The starting design is a nanobody (VHH) that rests all three CDR loops against a bacterial ArsR family transcriptional regulator. All structures and binding outcomes described here are computational predictions, not measurements.

Target sequence: MRPLTHPSTDDVSLEAILHALSDPVRMAIYAELEHADGPQSCTRFATALERGIPKSTLSQHFRVLREAGLVHSERQGVEMRNTSRRADIDRRFPGLLDAIMSAYRQQMGERSTPAS

Starting design: DVQLVESGGGLVQAGGSLRLSCAASGFTVGSSGMYWGRQAPGKGREWVSGISPGVGLAAYASSVKGRFTISRDNAKNTLYLQMNNLKPEDTALYYCAKTRRFGFLREEVDELDYWGQGTQVTVSS

Modelled complex:
């Protein structure tokens, strides 16, 4: 069984992080992993979008997050378990994820206010 | 100003289906974490399903996964719960809910700030 590819902390690049989080679905997945207790399988992130998101597309989103260094993935039987690499990113780029996550939550809060 | 009004409950035989609705006002459903919870007789509230803000990632309690589907209609500002293959154990008062905070897929029921009045679902064997 081939091991999954994870960049070392020193090899994590700013542009890879920004690219990974520029997609709204990946941003939402990462925010959920950050909030969650313990490892999460990708099947737990079933979507209820008005149009849905294919499972293959969801798996690709996790791959992009993993290869950017934001997520650690481990195979456990037929299941893939995912956790945030927050501590590694904080060491690599102090303050970056705090700023991104704060801005994300602020933007979502603005959008939840109804237009009169 | 936040209001949540559930409807669509009723009596249904085991194996049947119901669709619950939660009409929301005072905020935009599509940009909030939204939740369904339930309370069976003599038990505390339990989290059933959640939908994340924005892109709408969904999650479910293990007891309902594969049978229930959460969804929303942003144009109608309404949250839905499609319940299929209902079992007597699903008998409960069903509530929709939200938190004042950002709102992730799964929130503890005591972290939820707003609830509707509930709609009763009764599943006969």
């Amino acid at each position: 069984m081939r091991p999954l590819t994870h960049p070392s902390t020193d090899d994590v690049s700013l542009e890879a992080i920004l690219h990974a989080l520029s997609d709204p679905v990946r941003m939402a997945i990462y925010a959920e992993l950050e909030h969650a207790d313990g490892p999460q399988s990708c099947t737990r992130f079933a979507t209820a979008l008005e149009r849905g998101i294919p499972k293959s597309t969801l798996s690709q989103h996790f791959r992009v997050l993993r290869e950017a260094g934001l997520v650690h993935s481990e195979r456990q039987g037929v299941e893939m378990r995912n956790t945030s690499r927050r501590a590694d990113i904080d060491r690599r780029f102090p303050g970056l994820l705090d700023a991104i996550m704060s801005a994300y939550r602020q933007q979502m809060g603005e959008r939840s206010t109804p237009a009169s | 100003d936040v209001q949540l009004v559930e409807s669509g409950g009723g009596l249904v035989q085991a194996g049947g289906s119901l669709r619950l609705s939660c009409a929301a006002s005072g905020f935009t459903v599509g940009s909030s974490g939204m939740y369904w919870g339930r309370q069976a007789p003599g038990k505390g509230r339990e989290w059933v399903s959640g939908i994340s803000p924005g892109v709408g990632l969904a999650a479910y309690a293990s007891s309902v996964k594969g049978r229930f589907t959460i969804s929303r209609d942003n144009a109608k500002n309404t949250l839905y719960l499609q319940m299929n293959n209902l079992k007597p154990e699903d008998t409960a008062l069903y509530y929709c809910a939200k938190t004042r905070r950002f709102g992730f897929l799964r929130e503890e029921v005591d972290e939820l700030d707003y609830w509707g009045q509930g709609t009763q679902v009764t599943v006969s064997s």

Residues are numbered sequentially along each chain, not by an antibody scheme. In CDR1, T28 forms a backbone hydrogen bond with target S112, and S31 bonds to the backbone of target R111. CDR2 lays V55 on target P24 and V25, L57 on target A28 and I29, and P53 on target M108, while its backbone pairs with the target loop around A48.

In CDR3, F102 lies against target Y104, R105 and M108, and the binder's F104 and L105 gather around target E32. Framework residue R72 adds a salt bridge to target E50. Each step changes the binder and is compared with the reference, the best design up to that point.

## Step 1: F104->Y/L105->F

In CDR3, F104 rests on target A31, E32 and H35, while L105 touches target F45 and E32, hydrogen bonding to the latter through its backbone. The pair F104->Y/L105->F is predicted to be beneficial and becomes the reference.

Both new residues keep the same partners. Elsewhere, binder T28 gains a hydrogen bond to the backbone of target R111, S32 gains one to target S112, and L57 reaches target L49. The larger side chains may adjust how the whole nanobody sits, though neither can be credited alone.

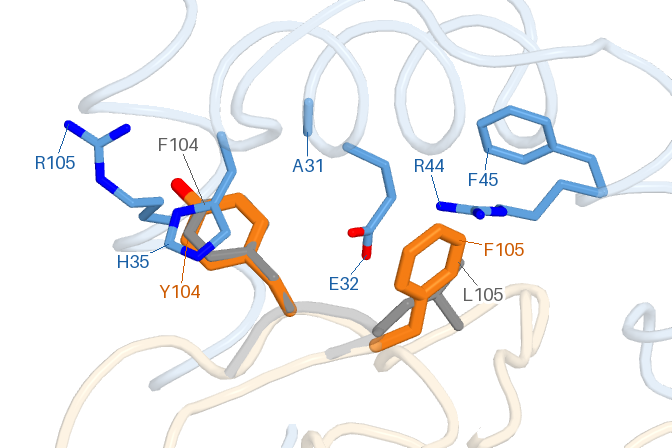
F104->Y/L105->F beside target A31, E32, H35 and F45, with old side chains in gray, new ones in orange and target residues in blue. The close-ups each come from a single predicted structure, whose polar contacts are dashed; the text counts only contacts that most of the models share.

## Step 2: Y104->E

Y104->E puts a carboxylate in place of the binder ring covering target A31, E32 and H35. The calculation strongly disfavors it.

The variant cannot be placed reliably on the target. Glutamate probably costs both the ring's packing surface and some repulsion from target E32.

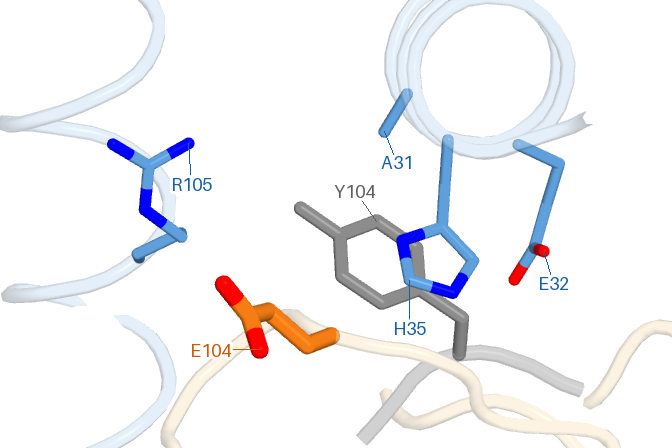
Y104->E overlaid on the reference pose, with target A31, E32, H35 and R105.

## Step 3: F27->Q

F27->Q makes a polar residue of a CDR1 phenylalanine that only grazes target S112 and P114. The modelled interface deteriorates.

Glutamine is just as peripheral, but neighboring T28 loses its hydrogen bonds to the backbone of target R111 and S112, along with its packing. F27 therefore seems to act indirectly, supporting the loop shape that presents T28.

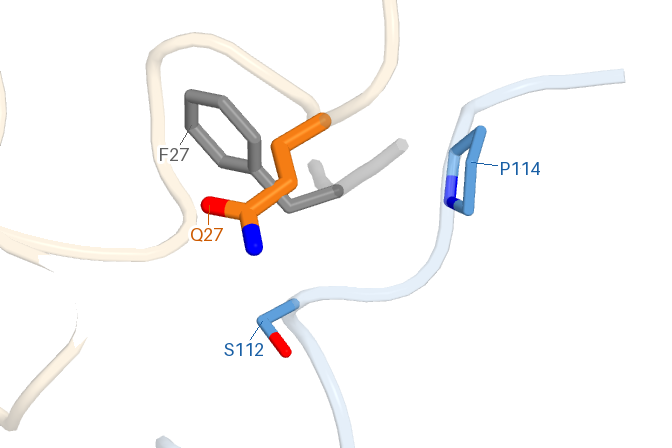
F27->Q with target S112 and P114.

## Step 4: S52->K

S52, a small CDR2 residue in marginal contact with target E32, takes on length and positive charge in S52->K. This is predicted to be highly deleterious.

No dependable arrangement of the complex emerges. Although lysine could in principle pair with target E32, there may be too little room for it here.

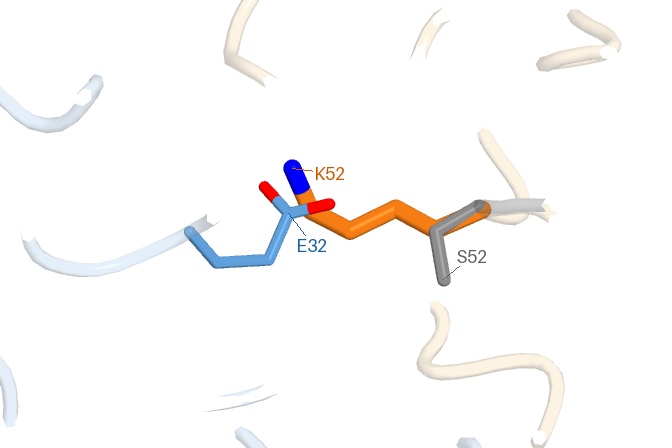
S52->K superimposed on the reference pose, next to target E32.

## Step 5: V55->I/Y104->K

V55->I/Y104->K enlarges the valine lying on target P24 and V25 and replaces the tyrosine on target A31, E32 and H35. The modelled interface deteriorates sharply.

The binder's position becomes uncertain. Isoleucine is a conservative substitution, so the lost ring is the likelier cause, although the two are not separated. With step 2, this suggests that neither charge substitutes for aromatic packing at binder position 104.

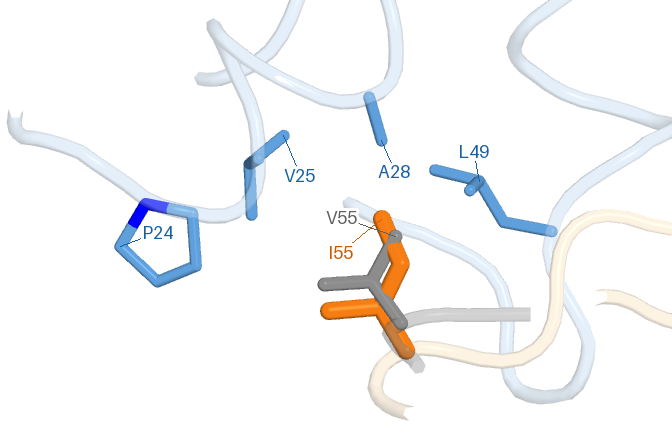
V55->I among target P24, V25, A28 and L49.

## Step 6: T28->N/E107->D

Binder T28 packs against target S112 and hydrogen bonds to the backbone of R111 and S112, whereas binder E107 merely brushes target H35. T28->N/E107->D is heavily disfavored by the calculation.

There is no trustworthy pose from which to read contacts. Asparagine stays polar but lacks threonine's branched shape and hydroxyl, which may matter against the target backbone. The shorter acid could also contribute.

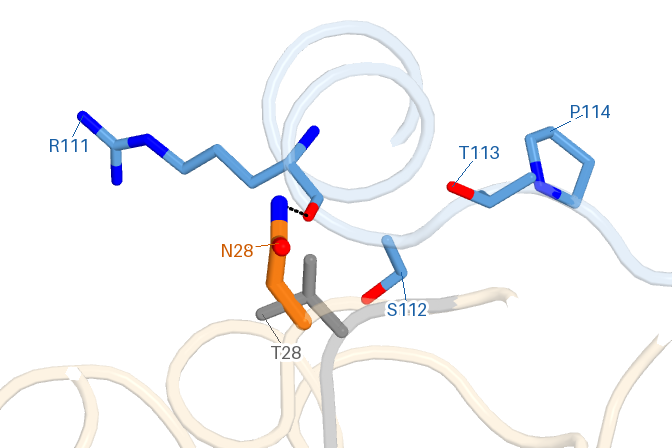
T28->N alongside target R111, S112, T113 and P114.

## Step 7: P53->T/F105->V

P53->T/F105->V replaces the proline touching target M108 and the ring touching target E32 and F45. Together, the changes are predicted to be deleterious.

T53 still meets target M108, and V105 keeps its contacts with target E32 but not F45. In CDR1, T28 loses its hold on target R111 and S112, while S31 picks up a bond to the R111 backbone. That distant disturbance may explain the result, but it cannot be assigned to either change.

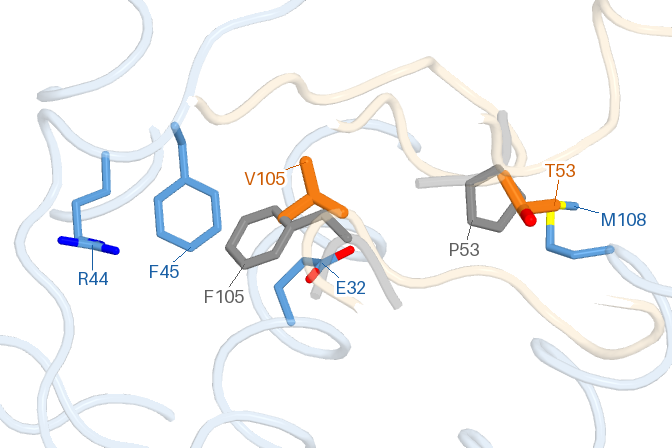
P53->T/F105->V with target E32, R44, F45 and M108.

## Step 8: L57->K/F102->W

Binder L57 nestles among target A28, I29, F45 and L49, and F102 leans on target Y104, R105 and M108. With L57->K/F102->W, the modelled interface deteriorates severely.

The nanobody finds no convincing placement. Burying a charge in so hydrophobic a patch is probably costly, and tryptophan may also be too bulky for its site.

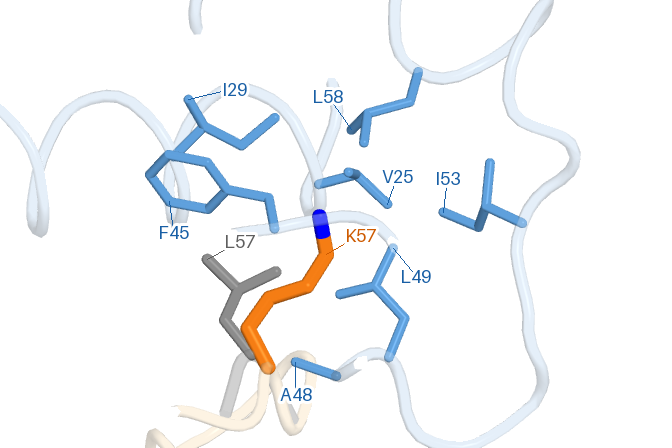
L57->K laid onto the reference pose, amid target V25, I29, F45, A48 and L49.

## Step 9: F102->Y/Y104->F

F102->Y/Y104->F adds a hydroxyl to the ring facing target Y104, R105 and M108, and removes one from the ring facing target A31, E32 and H35. The calculation strongly disfavors the exchange.

The resulting complex is too uncertain to interpret. Since the starting design docks with phenylalanine at binder position 104, the added hydroxyl at 102 is a plausible cause, but the reversion may also be costly in this background.

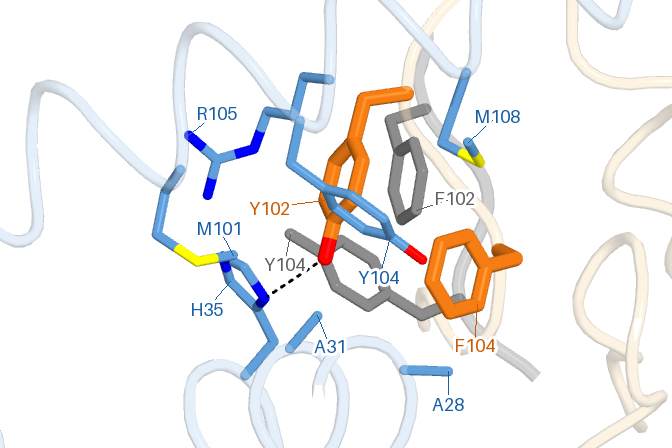
F102->Y/Y104->F with target A31, H35, Y104, R105 and M108.

## Step 10: T28->V/F105->N

T28->V/F105->N removes the hydroxyl from the threonine bonded to target R111 and S112, and puts a small amide in place of the ring on target E32 and F45. The predicted effect is very deleterious.

No reliable binding mode is found. Valine cannot form a side-chain hydrogen bond and asparagine offers little nonpolar surface, so either could be responsible.

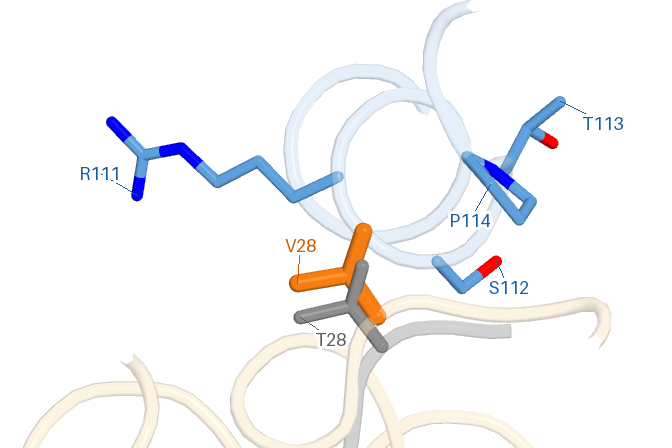
T28->V near target R111, S112, T113 and P114.

## Step 11: T28->E

T28->E alters only the threonine that lies against target S112 and bonds to the backbone there and at R111. It is disfavored by the calculation.

Glutamate retains just the backbone-to-backbone bond with target S112, and binder S32 loses its own bond to that residue. A compact side chain appears to let CDR1 fit more closely against the end of this helix.

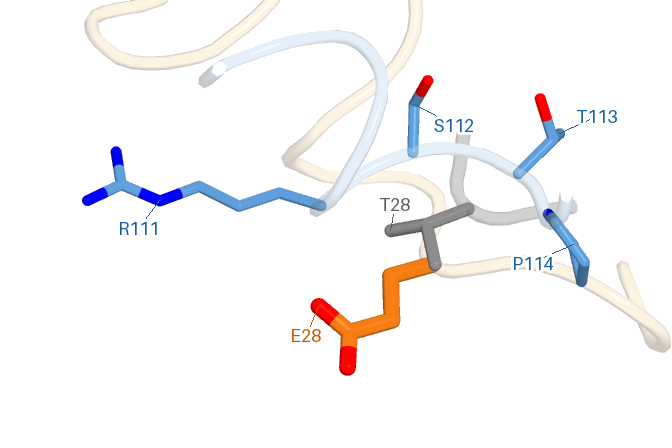
T28->E beside target R111, S112, T113 and P114.

## Step 12: S31->Y

S31->Y introduces a large aromatic group where a CDR1 serine touches target R111 and S112. The modelled interface improves, and this variant becomes the reference.

Tyrosine keeps both contacts and extends to target M108, which binder F102 also touches. The broader packing apparently outweighs the loss of the hydrogen bond from T28 to target R111.

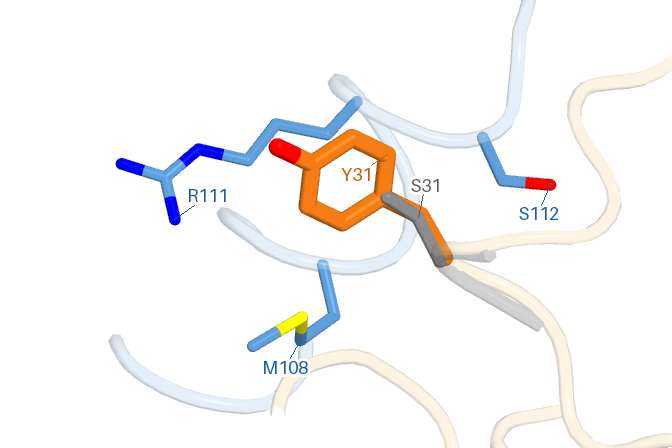
S31->Y with target M108, R111 and S112.

## Step 13: F105->I

F105->I exchanges the ring on target E32 and F45 for a branched aliphatic group. The change is predicted to be roughly neutral, and the reference keeps F105.

Isoleucine preserves the packing and backbone hydrogen bond with target E32 but no longer reaches F45. That contact thus seems dispensable, and its loss alone is unlikely to explain step 7.

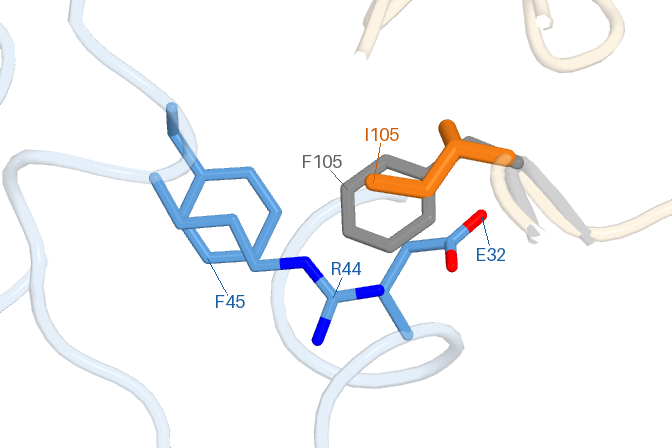
F105->I next to target E32, R44 and F45.

## Step 14: F105->R/E107->Q

F105->R/E107->Q places a cation where phenylalanine meets target E32 and F45, and neutralizes the glutamate that skims target H35. This combination is strongly disfavored by the calculation.

The variant has no well-defined position on the target. Both changes make CDR3 more positive, which may be unwelcome near target R44, and arginine also replaces a hydrophobic group. Their separate effects are unknown.

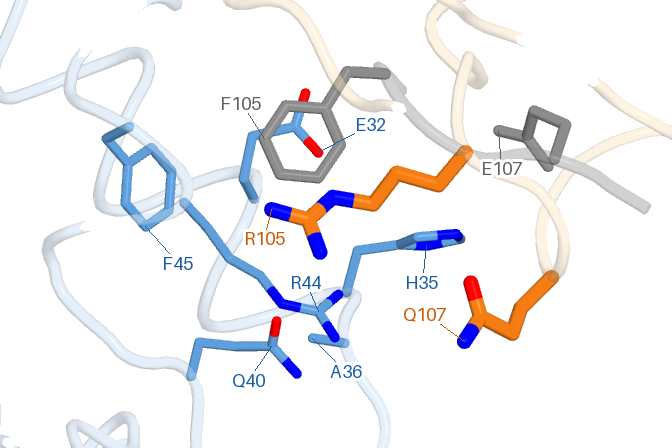
F105->R/E107->Q overlaid on the reference pose, with target E32, H35, R44 and F45.

## Step 15: G26->R/Y104->F

Binder G26 scarcely reaches target P114, while binder Y104 covers target A31, E32 and H35. Under G26->R/Y104->F, the modelled interface deteriorates greatly.

No credible pose is available to explain why. Replacing glycine may restrict the CDR1 backbone. The tyrosine hydroxyl may matter too, since step 9 also removes it, but that removal is never tested alone.

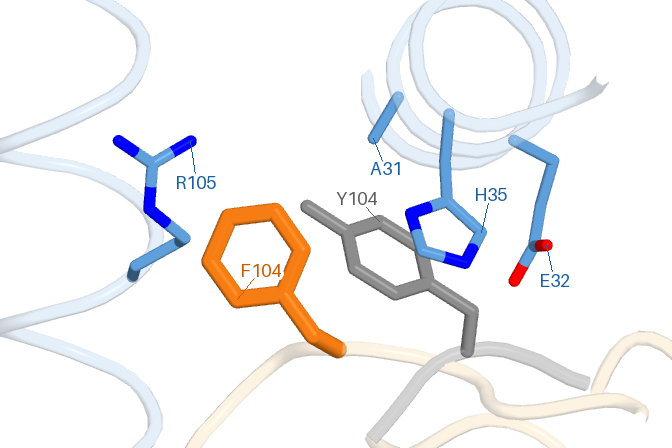
Y104->F set onto the reference pose, with target A31, E32, H35 and R105.

## What the target asks of a binder

The best design is the reference from step 12, which carries S31->Y/F104->Y/L105->F. The calculation favors it by a wide margin over the start, although its interface is predicted with only moderate confidence.

Final design: DVQLVESGGGLVQAGGSLRLSCAASGFTVGYSGMYWGRQAPGKGREWVSGISPGVGLAAYASSVKGRFTISRDNAKNTLYLQMNNLKPEDTALYYCAKTRRFGYFREEVDELDYWGQGTQVTVSS

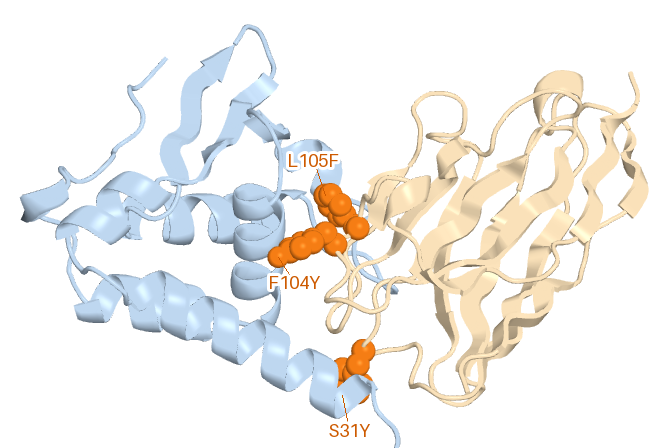
The final complex, with the target in pale blue, the binder in pale orange and side chains that differ from the start as orange spheres.

The predictions favor aromatic side chains laid along the target's helices: Y31 on target M108, R111 and S112, F102 on target Y104, R105 and M108, and the binder's Y104 on target A31, E32 and H35. At binder position 105, phenylalanine and isoleucine serve about equally, each with a backbone bond to target E32. In CDR2, aliphatic V55 and L57 cover the hydrophobic patch that includes target V25, I29 and L49, though both are varied only in pairs.

Polar contacts complete the modelled interface. The small hydroxyl-bearing T28 and S32 engage target S112, with F27 apparently supporting their loop. The backbone of binder A58 pairs with target A48, and R72 bridges to target E50.

The predictions argue against glutamate at binder positions 28 and 104, lysine at 52 and glutamine at 27. Less directly, the paired changes caution against positive charge at 57, 104 or 105. On this surface the calculation favors extending aromatic packing while preserving the backbone hydrogen bonds and the residues that seem to position them.